# Designing a minibinder against holo-[acyl-carrier-protein] synthase

Target, holo-[acyl-carrier-protein] synthase: MNIFDIGVDIIEIDRIRKAVDKNNRFLEKIFTDREIEYFNSKNFKAESIAGNFAAKEAISKSIGTGIRVFNFKDIEVLRDEMGKPIVKTYNNLAKMCIDYNVLEIKVSISHSKDYAIANAITIIKD

Starting binder: SKDKIIEKLIEELKERLKSYASPKIIELIAKDVKKMLETKVPEDPKILKETYEATVESLKNLFSQR

All structures and binding effects described here are computer predictions, with none measured in an experiment.

## Step 1: Position 38

Binder residue E38, in helix 2, makes no lasting contact with the target. What happens on mutating E to K at position 38?

Prediction: The mutation is predicted to be tolerated, with no gain, so the starting design remains the current lead. K38 also stays clear of the target, which probably explains why reversing the charge matters so little.

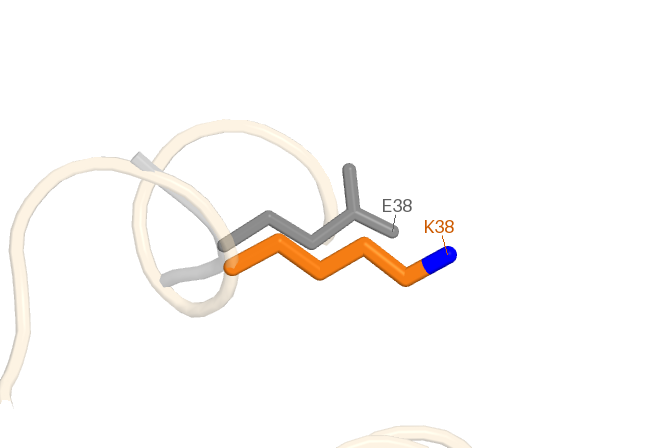
E to K at position 38, with the old side chain gray and the new one orange; target residues, blue in the close-ups, are too distant to appear here. Each close-up shows one of several predicted models, with close polar atoms joined by dashes; the text goes by what most predictions agree on, which may be fewer bonds.

## Step 2: Position 63

In the binder's helix 3, F63 has no consistent target partner. What does F to M at position 63 do?

Prediction: Predicted affinity falls, and F63 stays. M63 only grazes target M1. Elsewhere the binder gains packing around target D9 and I10 but loses contacts with V8, I117 and S108. The aromatic ring may help set the position of helix 3.

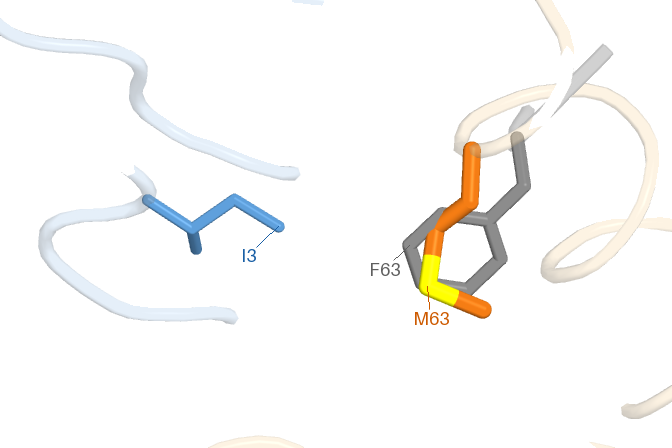
F to M at position 63, shown with target I3.

## Step 3: Positions 28 and 58

Binder L28, in helix 2, rests against target I6, while S58, in helix 3, hydrogen-bonds to target S108 and N119. What follows from L to G at position 28 with S to E at position 58?

Prediction: The pair is predicted to be very damaging and is dropped. G28 no longer reaches I6, and E58 lies against target S108 and S110 without serine's hydrogen bonds. Either mutation could be responsible: glycine removes a hydrophobic contact and tends to destabilize helices, while glutamate may be too long for this site.

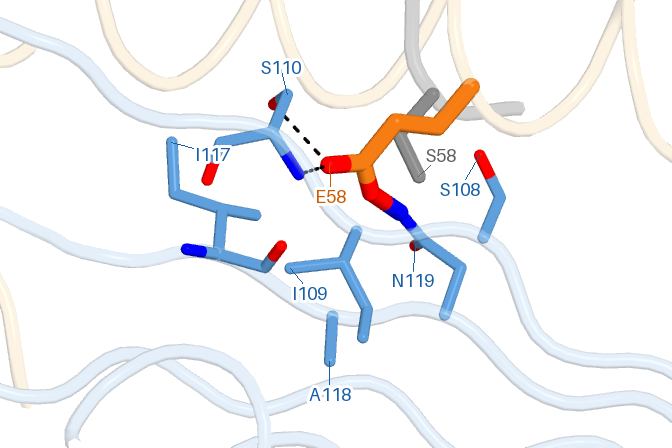
S to E at position 58, with target residues including S108, S110 and N119.

## Step 4: Positions 40 and 50

Binder K40, in helix 2, forms a salt bridge with target D9, touches I10 and sits near the target's positive K61. Binder E50, in helix 3, brushes target S112 and K113. How does the design respond to K to R at position 40 with E to Y at position 50?

Prediction: Predicted affinity falls sharply, so neither is kept. R40 retains the salt bridge and adds a hydrogen bond to the I10 backbone, but now lies near target R15 as well as K61. Y50 just reaches S112. Added repulsion may contribute, although the two mutations cannot be judged separately.

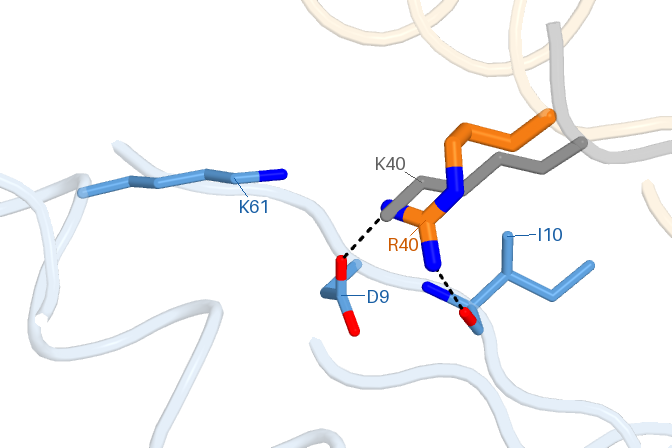
K to R at position 40, beside target D9, I10 and K61.

## Step 5: Position 41

V41, in the loop after the binder's helix 2, lightly touches target I10 and Y115. What is the effect of V to A at position 41?

Prediction: This is predicted to be harmful, and V41 is retained. A41 keeps only a faint contact with I10. Binder D32 loses its packing on target V8 and sits near the like-charged target D5. Valine's bulk may help seat the neighboring helix.

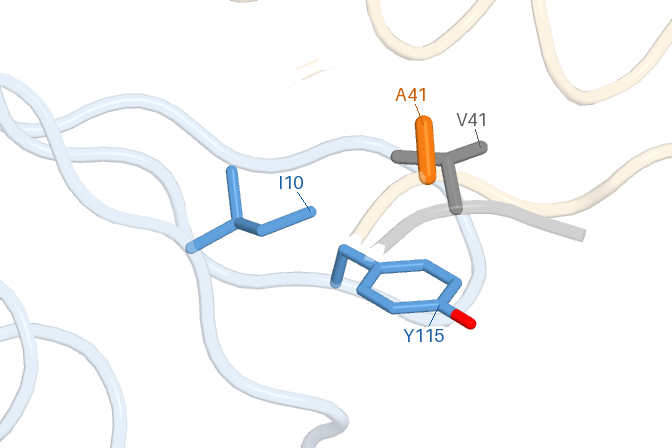
V to A at position 41, with target I10 and Y115.

## Step 6: Position 42

In the same loop, binder P42 leans on target Y115. What comes of P to A at position 42?

Prediction: The mutation is predicted to be harmless, but it does not displace the current lead. The A42 backbone hydrogen-bonds to Y115, and binder V41 now packs against that residue. These contacts may make up for the missing proline ring.

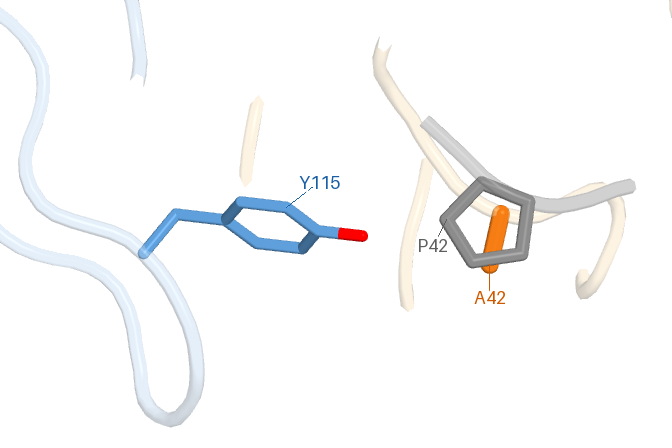
P to A at position 42, next to target Y115.

## Step 7: Positions 62 and 65

Binder L62, in helix 3, nestles among target K106, V107, S108, N119, A120 and I121. Q65, in the binder's tail, touches target K84 and K106. What happens with L to P at position 62 and Q to M at position 65?

Prediction: Together they are predicted to be severely damaging, and both are discarded. The binder cannot be placed reliably on the target, so there are no new contacts to interpret. Proline is a plausible cause because it disrupts helices and replaces a well-packed leucine, but its effect is not isolated.

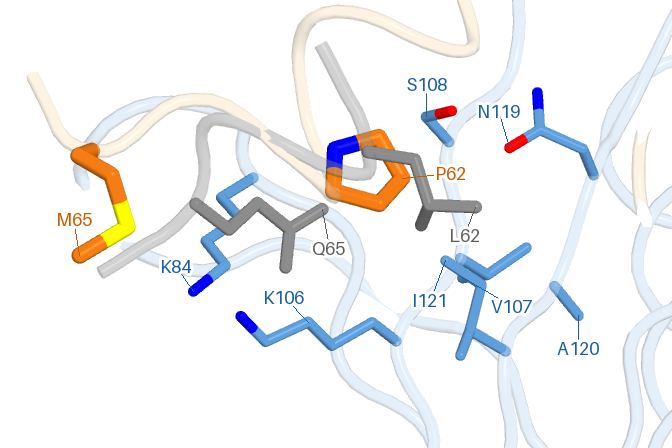
L to P at position 62 and Q to M at position 65, with target residues including K84, K106, N119 and I121.

## Step 8: Positions 26 and 59

Binder I26, in helix 2, has no regular contact with the target, while L59, in helix 3, lies against target N119. How do I to V at position 26 and L to A at position 59 affect the design?

Prediction: Predicted affinity rises, and the design carrying both becomes the current lead. V26 stays off the interface, and A59 only skims N119. The backbone of binder T55 now hydrogen-bonds to N119, and binder M36 gains packing on target D9. A smaller residue at 59 may let the helix settle against the polar asparagine, though V26 could also contribute.

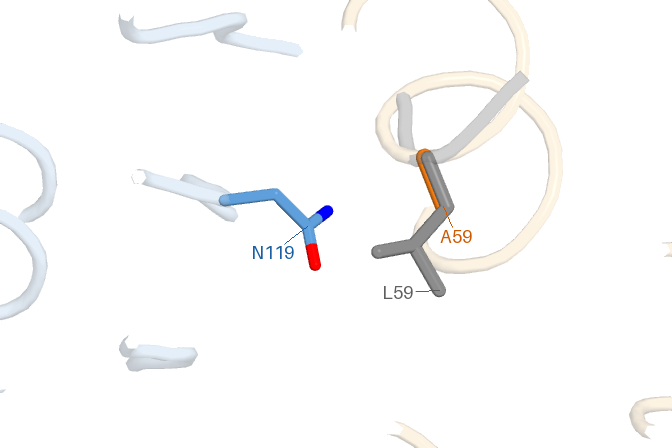
L to A at position 59, shown with target N119.

## Step 9: Position 66

The binder's C-terminal R66 makes glancing contact with target K84 and K106. What does R to N at position 66 bring?

Prediction: Predicted affinity holds roughly steady, and the current lead keeps R66. N66 forms a hydrogen bond to K84 through its backbone. A bond at a chain end, which is often mobile, may be worth little.

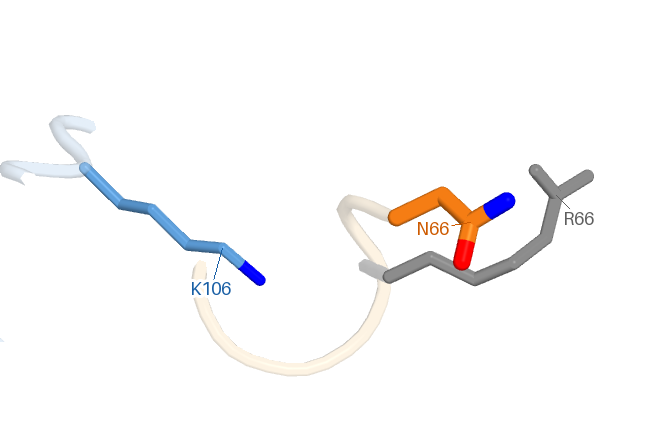
R to N at position 66, near target K106.

## Step 10: Position 41

Binder V41 still sits in its loop, just within reach of target I10 and Y115. What results from V to T at position 41?

Prediction: The mutation is predicted to be damaging and is left behind. T41 grazes only I10, although binder P42 and I47 gain packing on Y115. The contacts do not readily explain the result. Since threonine is close to valine in size and alanine also fares poorly, this position may need hydrophobic bulk.

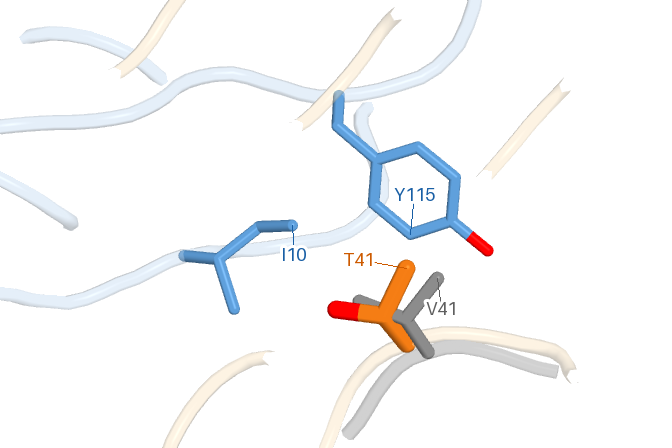
V to T at position 41, with target I10 and Y115.

## Step 11: Positions 51 and 59

On the binder's helix 3, T51 rests on target I117 and A59 lightly meets target N119. What is the outcome of T to M at position 51 with A to Y at position 59?

Prediction: Predicted affinity falls steeply, leaving the current lead in place. M51 packs against target I10 and Y115. Y59 touches target N119 and I121 and hydrogen-bonds to the target's G7 backbone. However, binder A54 loses its backbone hydrogen bond to target S110, and binder V33 loses target V8. The larger side chains may prop the helices out of position, though the share due to each is unknown.

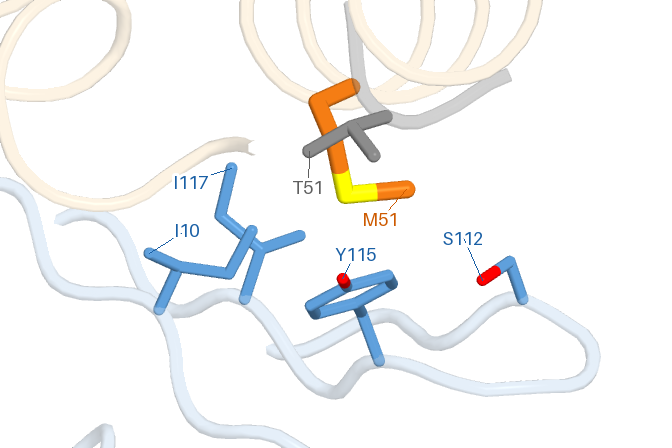
T to M at position 51, among target I10, S112, Y115 and I117.

## Step 12: Position 36

Binder M36, in helix 2, lies across target D9 and I10. How does M to Y at position 36 fare?

Prediction: It is predicted to be harmful and is not adopted. Y36 packs along target V8, D9 and I10, and hydrogen-bonds to D9, K61 and the V8 backbone. Meanwhile binder D32, V33 and K40 lose packing on target I6, V8 and I10, respectively. The rigid ring may make its contacts at its neighbors' expense.

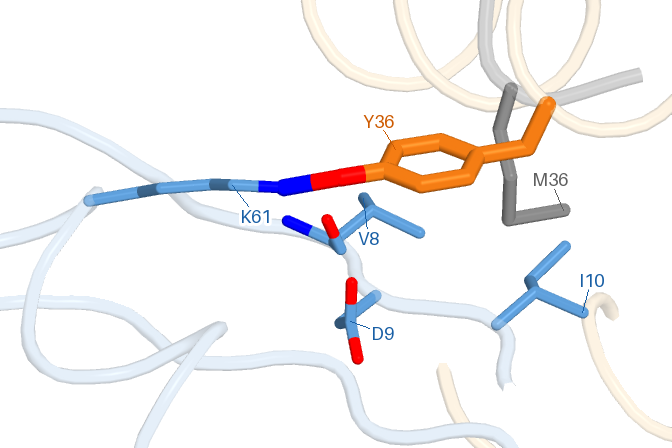
M to Y at position 36, with target V8, D9, I10 and K61.

## Step 13: Positions 41 and 62

The binder's loop residue V41 brushes target I10 and Y115, while L62, in helix 3, covers the target strands at K106 to S108 and N119 to I121. What follows from V to Y at position 41 with L to Y at position 62?

Prediction: The combination is predicted to be highly damaging and is set aside. No dependable bound arrangement emerges, so contacts offer no explanation. Tyrosine may be too large for leucine's site, for the loop, or for both.

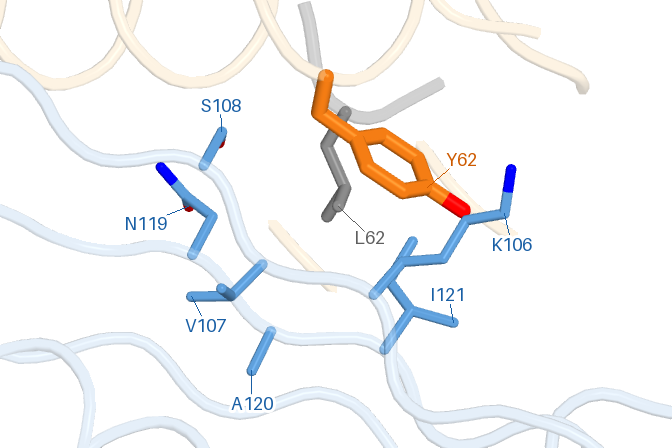
L to Y at position 62, with target K106 to S108 and N119 to I121.

## Step 14: Position 36

In helix 2 of the current lead, M36 still contacts target D9 and I10. How does M to E at position 36 fare?

Prediction: The mutation is predicted to be strongly advantageous and joins the current lead. E36 forms a salt bridge with target K61, hydrogen-bonds to the I10 backbone and packs along V8, D9 and I10. Binder D32 and K40 gain hydrogen bonds to the target backbone at V8 and I10, respectively, and K40 is no longer close to the like-charged K61. The charge pairing and backbone bonds apparently outweigh placing E36 near the negative D9.

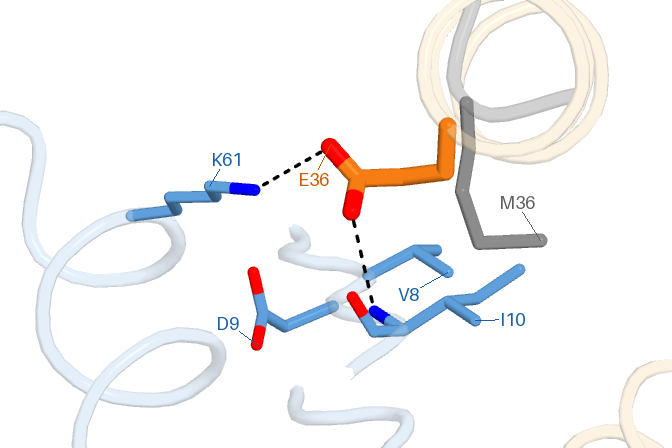
M to E at position 36, with target V8, D9, I10 and K61.

## Step 15: Positions 15 and 19

Neither E15 nor S19, both in the binder's helix 1, keeps up any contact with the target. What do E to S at position 15 and S to P at position 19 do?

Prediction: The pair is predicted to be tolerated, without benefit, and is not carried forward. Both new residues remain off the interface. Proline can bend a helix, but any distortion here seems to spare the binding face.

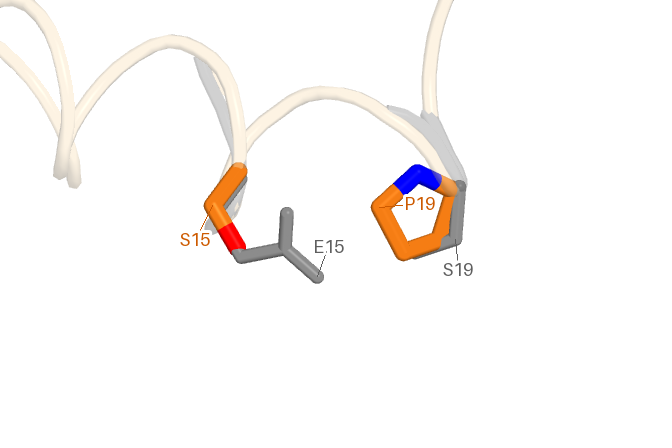
E to S at position 15 and S to P at position 19, with no target residue near enough to draw.

## Step 16: Positions 36 and 59

Binder E36, in helix 2, pairs with target K61 and lies along V8 to I10, bonding to the I10 backbone. Binder A59, in helix 3, skims target N119. What happens with E to S at position 36 and A to E at position 59?

Prediction: Predicted affinity falls a long way, so E36 and A59 stay. S36 merely touches I10, with neither the salt bridge nor the hydrogen bond. E59 presses against N119, while binder T55 loses its bond to that residue and binder F63 loses target I121. Lost charge pairing and crowding near N119 are both plausible causes.

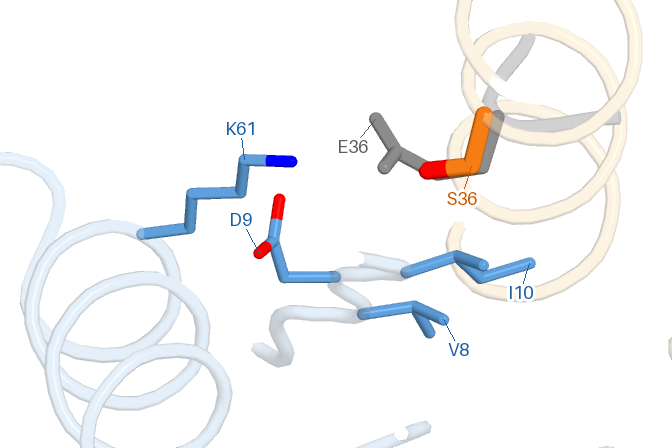
E to S at position 36, with target V8, D9, I10 and K61.

## Step 17: Position 29

Binder I29, in helix 2, makes a hydrophobic contact with target I6. What is the effect of I to K at position 29?

Prediction: This is predicted to be harmful, and I29 is kept. K29 still touches I6 and adds hydrogen bonds to target N119 and the G7 backbone. However, binder D32 loses its packing on I6 and its bond to the target's V8 backbone, and binder K40 is again near target K61. Partly burying a charge and disturbing helix 2 probably cost more than the new bonds return.

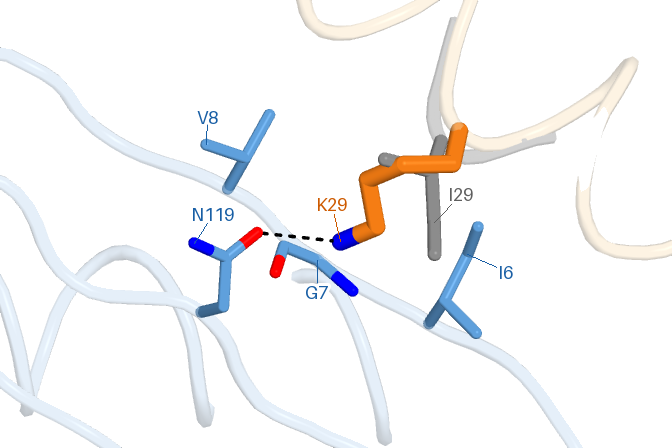
I to K at position 29, with target I6, G7, V8 and N119.

## The final design

The best design comes from step 14 and carries I to V at position 26, M to E at position 36 and L to A at position 59. Its predicted binding is far better than that of the starting design, and its interface is modelled with confidence.

Final binder: SKDKIIEKLIEELKERLKSYASPKIVELIAKDVKKELETKVPEDPKILKETYEATVESAKNLFSQR

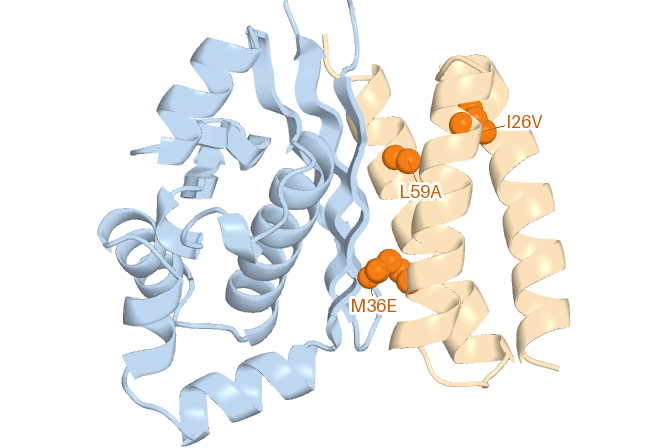
The whole final complex, with the target pale blue, the binder pale orange and the side chains that differ from the start as orange spheres.

## What this target wants from a binder

The predictions favor two helices laid against the target's strands. On binder helix 2, the clearest preference is glutamate at 36, which reaches both target K61 and the I10 backbone. Binder D32 and K40 add bonds to the target backbone, and K40 pairs with target D9. Hydrophobic residues at binder positions 25, 28, 29 and 33 cover target I3, I6 and V8. In the binder's loop, near target Y115, valine is preferred at 41, while 42 accepts proline or alanine.

On binder helix 3, the favored pattern is threonine at 51 by target S112 and I117, a small hydrogen-bonding serine at 58 by target S108 and N119, alanine at 59, and leucine at 62 spanning the strands. These preferences are less certain because they come from paired mutations. Binder A54 and T55 contribute backbone hydrogen bonds, and phenylalanine is preferred over methionine at 63.

The predictions argue against tyrosine at binder position 36, lysine at 29, and alanine or threonine at 41. More tentatively, they disfavor large residues at 58 and 59, and proline or tyrosine at 62. They favor new contacts that leave the surrounding interface largely intact.